How does a binder grip a site made largely of β-strands, where aromatic rings, charged side chains and backbone groups lie close together and each call for a different partner? That is the problem posed by pyrimidine/purine nucleoside phosphorylase from Synergistales. All complexes here are computed models, and all outcomes are predictions rather than measurements.

Target sequence: MSEFINSVDVKVKVNIYCDGKVQSRTLRYPDGKTQTLGVYLPGEFEFHSDGPEKVVMTAGAVEVLFPGDKGWRLVETGGCYDVPANTVFKVRCSEISEYICDFL

Starting nanobody: QLQLQESGPGLVKPSETLSLTCTVSGGSISDEEYAWGWIRQPPGKGLEWIGHIYANGRTKYEPSLENRVTISVDTSKNQFSLKLSSVTAADTAVYYCARKELDPGAIHRGQGTLVTVSS

Numbering runs sequentially along each chain, and residues belong to the binder unless marked as the target's. Of the nanobody's three binding loops, CDR3 does most of the touching, pairing its backbone with the target strand from Glu46 to His48.

## Trial 1

Q: Tyr54 in CDR2 grazes target Asp50. In CDR3, the Asp103 backbone hydrogen-bonds to target Tyr17, and Pro104 rests against target Tyr17 and Phe47. What does p.Tyr54Asp + p.Asp103Glu + p.Pro104Tyr do?

A: The result is expected to be a stronger binder and becomes the best design so far. Glu103 forms a salt bridge with target Lys11, while Tyr104 hydrogen-bonds to target Asn15 and Thr26 and lies against target Tyr17, Thr36 and Phe103. Asp54 makes no lasting contact. The longer reach of the CDR3 side chains probably helps, though no single replacement can take the credit.

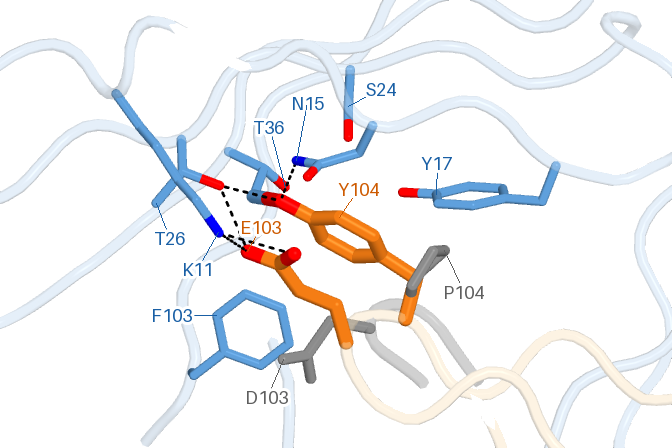
Replacements p.Pro104Tyr + p.Asp103Glu, with old side chains gray, new ones orange, and target residues including Lys11, Asn15 and Tyr17 blue. In every panel, a dashed line is a polar contact in that particular model; the text counts only contacts that most of the models share.

## Trial 2

Q: Tyr104 holds those contacts, Ala106 meets target Tyr17 and Phe47, and Asn56 in CDR2 has no steady partner. How does p.Asn56Asp + p.Tyr104Asp + p.Ala106Ser fare?

A: Predicted binding is about the same, so the best design so far stands. Asp104 touches only target Tyr17, Ser106 only target Phe47, and Asp56 stays free. The contacts do not explain why losing the ring costs nothing overall.

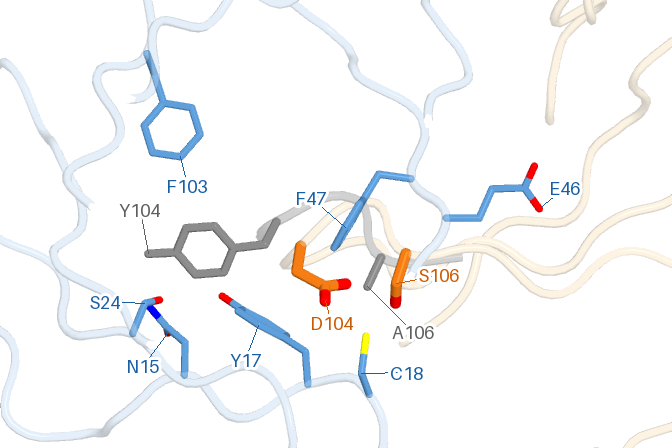
Replacements p.Tyr104Asp + p.Ala106Ser beside target Asn15, Tyr17 and Phe47.

## Trial 3

Q: Glu32 in CDR1 and Arg58 in CDR2 have no lasting hold on the target, while Ala106 meets target Tyr17 and Phe47. What comes of p.Glu32Ser + p.Arg58Lys + p.Ala106Ser?

A: A stronger binder is expected, and all three replacements are carried forward. Ser106 sits against target Phe47, and Ser32 and Lys58 remain unengaged. Lys60 loses its salt bridge to target Asp50, and Tyr104 lets go of target Thr26 and Phe103, so the contacts leave the gain unexplained.

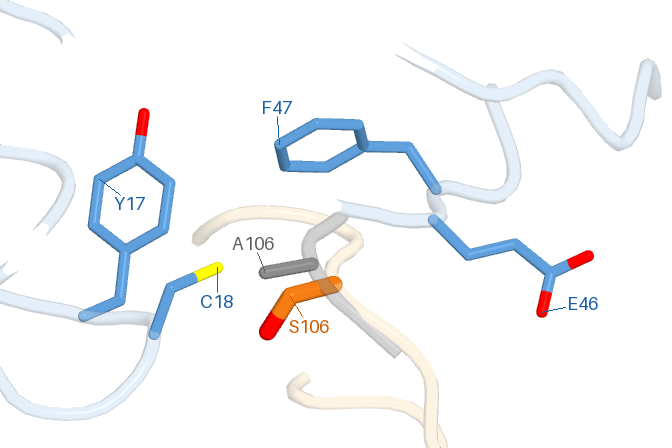
Replacement p.Ala106Ser near target Tyr17, Cys18 and Phe47.

## Trial 4

Q: Tyr104 now hydrogen-bonds to target Asn15 and leans on target Tyr17, while Ser32 has no partner. What happens with p.Ser32Glu + p.Tyr104Pro?

A: This variant is expected to be a weaker binder and is dropped. Glu32 stays free. Pro104 contacts target Tyr17 and Phe47, but the hydrogen bond disappears, as does the bridge from Glu103 to target Lys11. Proline's rigid ring may change how its neighbour is presented.

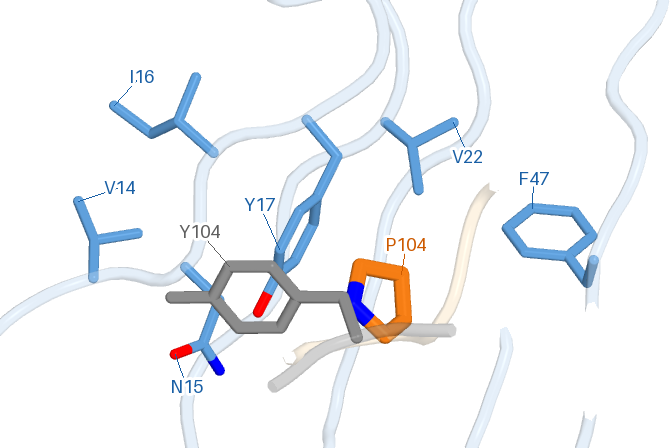
Replacement p.Tyr104Pro beside target Asn15, Tyr17 and Phe47.

## Trial 5

Q: Glu103 pairs with target Lys11, Tyr104 meets target Asn15 and Tyr17, and Ser106 touches target Phe47. How does p.Glu103Asp + p.Tyr104Pro + p.Ser106Ala compare?

A: The prediction is a weaker binder, which is not kept. The Asp103 backbone and Pro104 both engage target Tyr17, and Ala106 meets target Phe47. Losing the polar links to target Lys11 and Asn15 is a plausible cause.

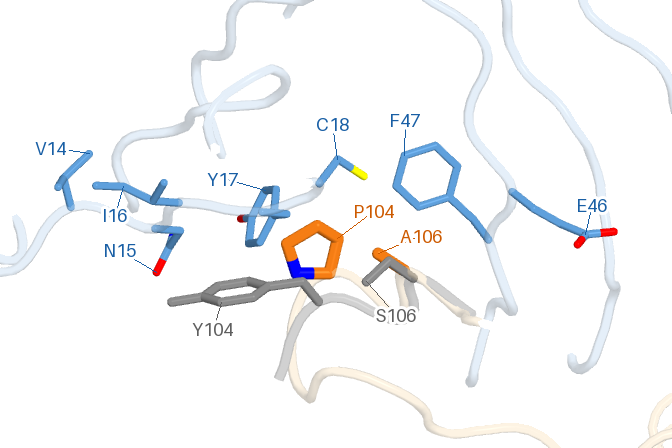
Replacements p.Tyr104Pro + p.Ser106Ala with target Asn15, Tyr17 and Phe47.

## Trial 6

Q: Gly105 and Ile107 pair backbone to backbone with target His48 and Glu46, respectively, and Ser106 and Ile107 touch target Phe47. What follows from p.Gly105Ala + p.Ser106Met + p.Ile107Leu?

A: It is expected to be a far weaker binder and is set aside. Yet the backbone bonds survive, Met106 adds target Tyr17 and Cys18, and Leu107 adds target His48 and Val88. Extra bulk might strain this closely paired stretch, but the contacts do not show why it fares so poorly.

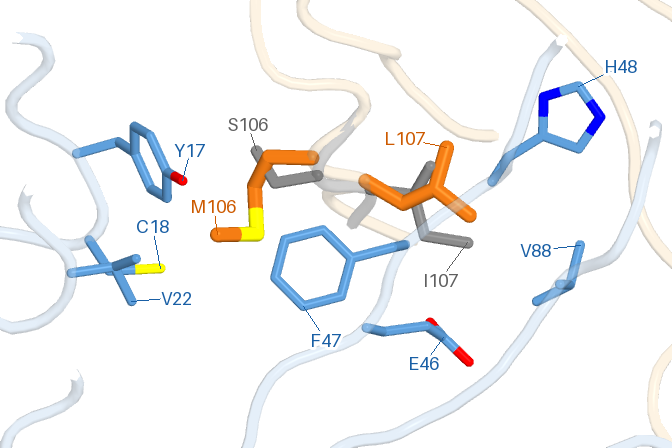
Replacements p.Ile107Leu + p.Ser106Met among target Tyr17, Phe47, His48 and Val88.

## Trial 7

Q: Lys100 in CDR3 hydrogen-bonds to target His48 and forms a salt bridge with target Asp50. Tyr104 meets target Asn15 and Tyr17. What about p.Lys100Glu + p.Tyr104Gly?

A: Predicted binding falls sharply, and neither replacement is kept. Glu100 still bonds to target His48, but an acid cannot form the salt bridge with target Asp50. Gly104 only skims target Tyr17 and Phe47. The reversed charge and the missing ring may both contribute.

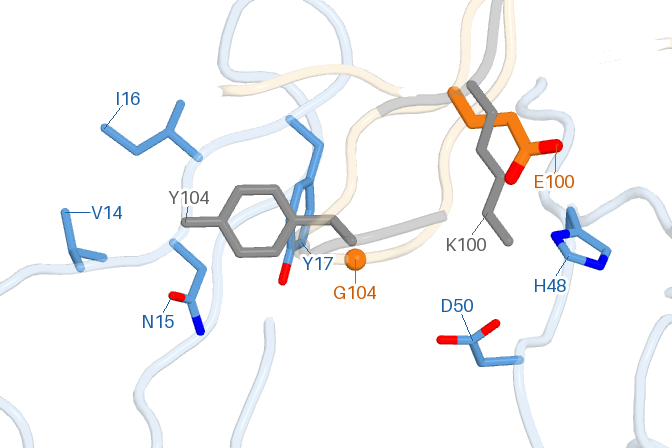
Replacements p.Tyr104Gly + p.Lys100Glu near target Tyr17, His48 and Asp50.

## Trial 8

Q: With Glu103 paired to target Lys11 and Ser106 against target Phe47, what is the effect of p.Glu103Leu + p.Ser106Ile?

A: A weaker binder is expected, so the best design so far stays. Leu103 lies against target Asn15 and Tyr17, and Ile106 reaches target Tyr17, Cys18, Val22 and Phe47. The added nonpolar contact may not repay the lost salt bridge, or position 106 may dislike bulk.

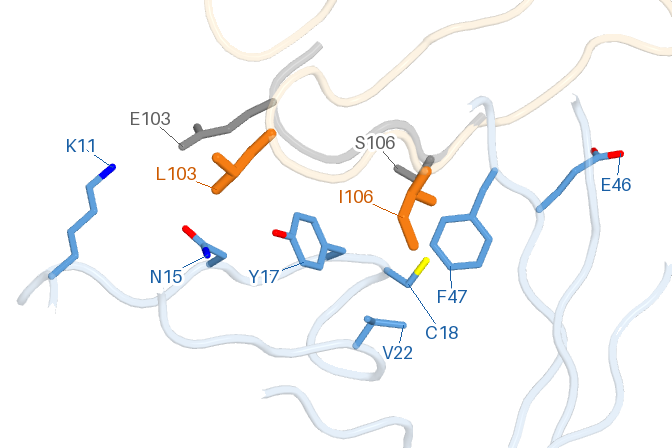
Replacements p.Ser106Ile + p.Glu103Leu with target Lys11, Tyr17, Val22 and Phe47.

## Trial 9

Q: Lys100 engages target His48 and Asp50, while Glu101 has no settled contact. Where does p.Lys100Glu + p.Glu101Arg lead?

A: The design is expected to be a much weaker binder and is discarded. Glu100 keeps a hydrogen bond to target His48, and Arg101 bonds to the backbone of target Ile16. The loop's net charge is unchanged, which suggests that the placement of the positive charge matters.

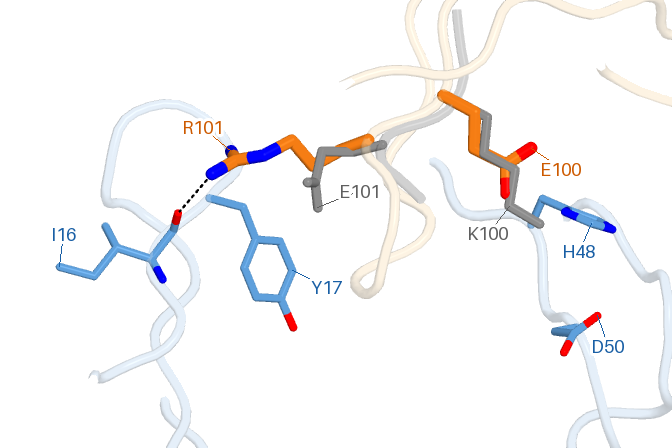
Replacements p.Lys100Glu + p.Glu101Arg beside target Ile16, His48 and Asp50.

## Trial 10

Q: His52 in CDR2 brushes target Asp50, Glu103 pairs with target Lys11, and Ile107 lies along target Glu46 and Phe47. How does p.His52Glu + p.Glu103Gln + p.Ile107Tyr turn out?

A: A far weaker binder is predicted, and nothing carries forward. Glu52 puts negative charge near target Asp50, and neutral Gln103 gives up the salt bridge. Tyr107 keeps the backbone bond but trades target Phe47 for target His48 and Val88. Poorer charge matching and altered packing could share the blame.

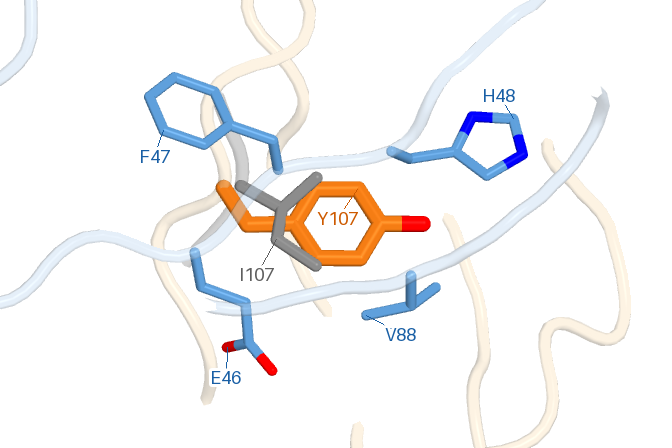
Replacement p.Ile107Tyr among target Glu46, Phe47, His48 and Val88.

## Trial 11

Q: Ser32 and Lys58 lack steady partners, and Tyr104 meets target Asn15 and Tyr17. What does p.Ser32Glu + p.Lys58Arg + p.Tyr104Pro bring?

A: Expected to be a weaker binder, it is passed over. Glu32 and Arg58 stay unengaged, and Pro104 rests on target Tyr17 and Phe47. As in trial 4, the links to target Asn15 and Lys11 vanish, which may account for the decline.

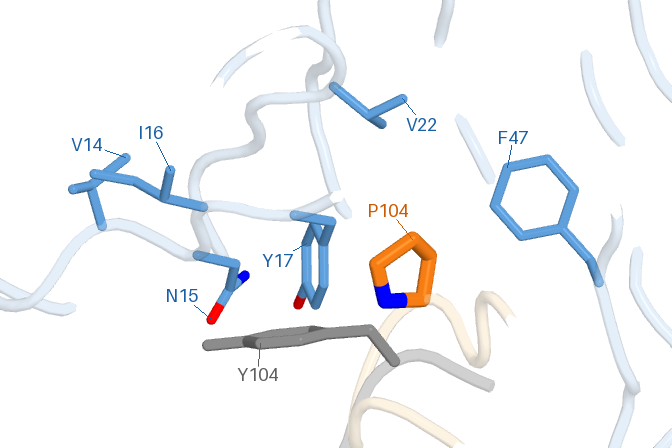
Replacement p.Tyr104Pro near target Asn15, Tyr17 and Phe47.

## Trial 12

Q: Lys100 holds target His48 and Asp50, Tyr104 target Asn15 and Tyr17, and Ile107 target Glu46 and Phe47. What results from p.Lys100Glu + p.Tyr104Asp + p.Ile107Glu?

A: This is expected to be a far weaker binder and is dropped. Its placement on the target is too uncertain for contacts to be read. The added acids may be repelled by target Glu46 and Asp50.

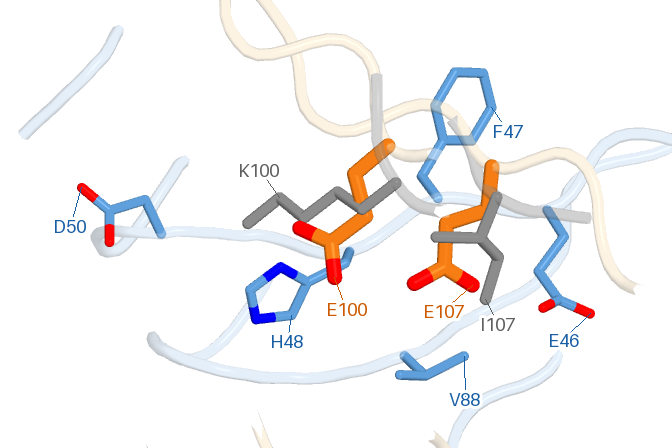
Replacements p.Ile107Glu + p.Lys100Glu with target Glu46, His48 and Asp50.

## Trial 13

Q: Lys60 in CDR2 just reaches target Asp50, Ser106 touches target Phe47, and Ile107 lines target Glu46 and Phe47. What of p.Lys60Asn + p.Ser106Asp + p.Ile107Tyr?

A: Much weaker binding is predicted, so the variant is left behind. No reliable arrangement of the complex emerges. One possibility is that a charge at 106 and a large ring at 107 disturb the strand pairing.

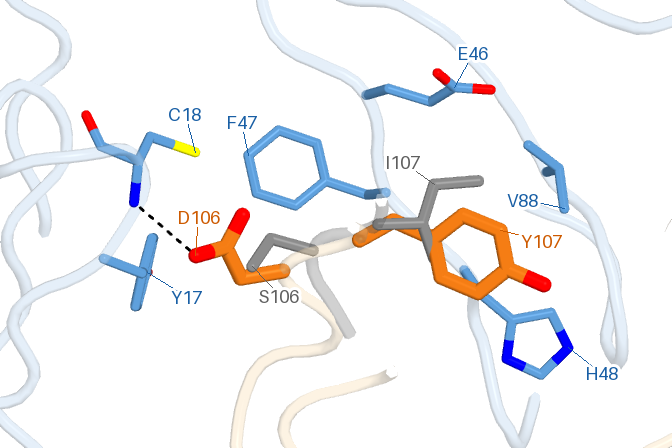
Replacements p.Ile107Tyr + p.Ser106Asp with target Glu46, Phe47 and His48.

## Trial 14

Q: Glu103 bridges to target Lys11, and Ser106 sits on target Phe47. How does p.Glu103Asp + p.Ser106Phe do?

A: It is expected to be a weaker binder and is not adopted. Asp103 merely grazes target Tyr17, while Phe106 meets target Cys18 and Phe47. Aspartate keeps the charge but seems too short to reach target Lys11, and the bulk at 106 may also count.

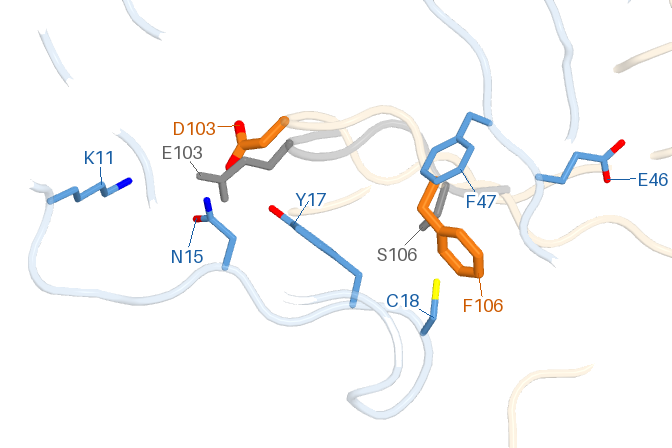
Replacements p.Ser106Phe + p.Glu103Asp near target Lys11, Cys18 and Phe47.

## Trial 15

Q: Ala35 in CDR1 has no regular partner, Tyr104 meets target Asn15 and Tyr17, and Ile107 lines target Glu46 and Phe47. What happens with p.Ala35Tyr + p.Tyr104Asp + p.Ile107Asp?

A: The expectation is a far weaker binder, and the best design so far remains. The model cannot place this variant with confidence. Exchanging packing side chains for acids, which are costly to take out of water, is a likely handicap.

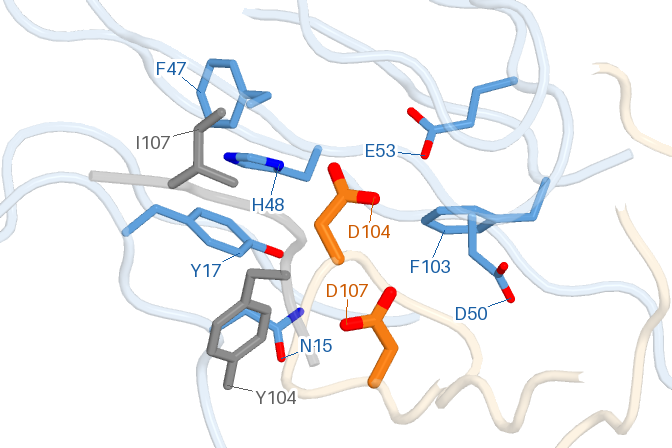
Replacements p.Tyr104Asp + p.Ile107Asp with target Asn15, Tyr17 and Phe47.

## Trial 16

Q: Lys100 again holds target His48 and Asp50, Tyr104 target Asn15 and Tyr17, and Ile107 target Glu46 and Phe47. How does p.Lys100Glu + p.Tyr104Asn + p.Ile107Gly compare?

A: Predicted binding drops steeply, and the replacements are discarded. There is no trustworthy pose to inspect. Reversing the charge at 100 while removing packing surface at 104 and 107 presumably leaves CDR3 little grip.

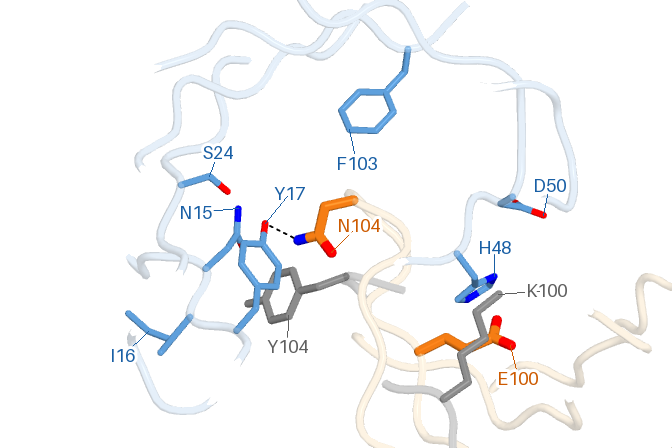
Replacements p.Tyr104Asn + p.Lys100Glu with target Asn15, Tyr17, His48 and Asp50.

## Trial 17

Q: Neither Tyr34 in CDR1 nor Leu102 in CDR3 consistently touches the target. What does p.Tyr34Leu + p.Leu102Val do?

A: This design is expected to be a stronger binder and becomes the best design so far. Leu34 stays unengaged and Val102 only brushes target Asp50, so direct contacts hardly explain the gain. An effect on loop shape is possible.

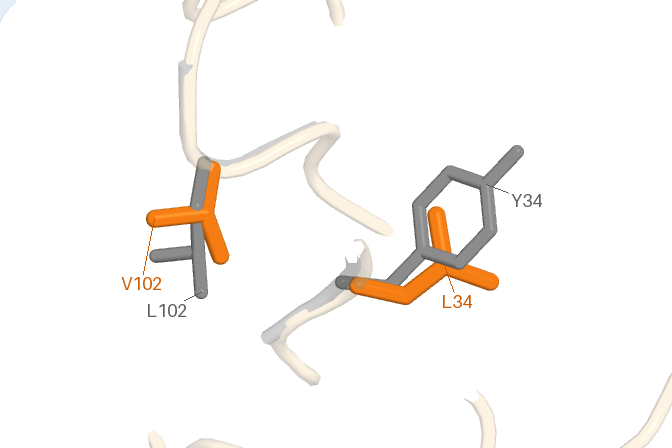
Replacements p.Leu102Val + p.Tyr34Leu, with no target residue near enough to draw.

## Trial 18

Q: Tyr104 now rests against target Asn15 and Tyr17, and Ser106 against target Phe47. What comes of p.Tyr104Asp + p.Ser106Gly?

A: A far weaker binder is expected, and it is not kept. Asp104 retains only target Tyr17, and Gly106 scarcely reaches target Glu46 and Phe47. Since Asp104 is tolerated alongside Ser106 in trial 2, the flexible glycine, or its combination with the lost ring, may be responsible.

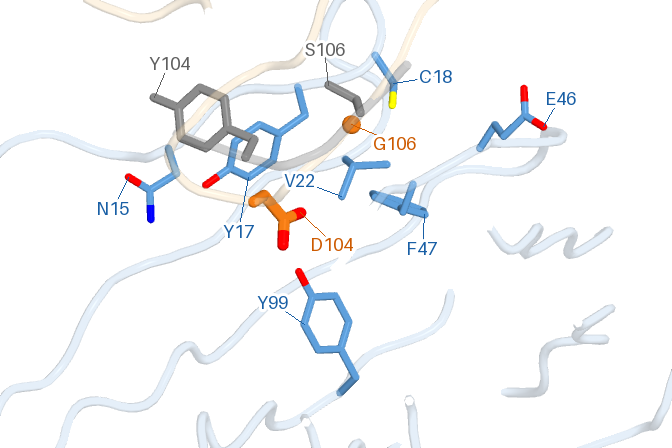
Replacements p.Tyr104Asp + p.Ser106Gly beside target Asn15, Tyr17 and Phe47.

## What the target asks of a binder

The best design overall comes from trial 17 and includes the replacements of trials 1 and 3. It is expected to be a far stronger binder than the starting nanobody, and its interface is modelled with confidence.

Final sequence: QLQLQESGPGLVKPSETLSLTCTVSGGSISDSELAWGWIRQPPGKGLEWIGHIDANGKTKYEPSLENRVTISVDTSKNQFSLKLSSVTAADTAVYYCARKEVEYGSIHRGQGTLVTVSS

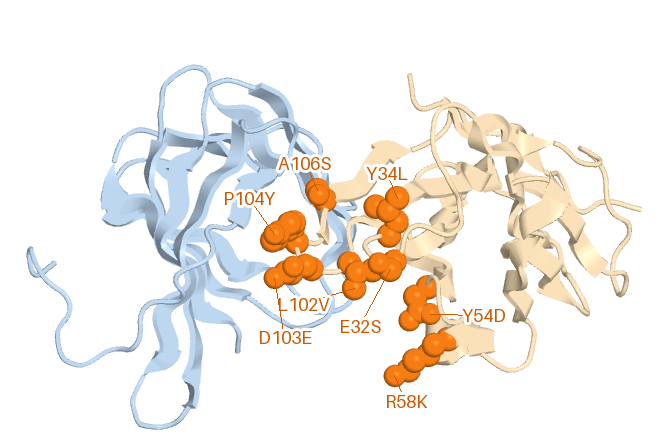
The whole final complex, with the target pale blue, the binder pale orange, and side chains that differ from the start as orange spheres.

The predictions favor a CDR3 whose Gly105 and Ile107 pair with the backbone of target His48 and Glu46, with small Ser106 and nonpolar Ile107 against target Phe47. They favor matched charges around that core: Lys100 for target Asp50, and the long acid Glu103 for target Lys11. Tyrosine at 104 covers target Asn15 and Tyr17, though one variant does without it at no overall cost.

The framework supplies contacts that no trial tests directly. Ile39, Leu47 and Trp49 gather on target Val88, Glu62 hydrogen-bonds to target Asn86, and Arg109 pairs with target Glu46.

The predictions disfavor designs with acids at 52, 100 or 107, a short or neutral side chain at 103, proline at 104, glycine, an acid or bulk at 106, and tyrosine or glycine at 107. Because every trial combines replacements, each of these preferences is an inference. Overall, the models favor a compact paired strand and well-placed charges over simply adding contacts.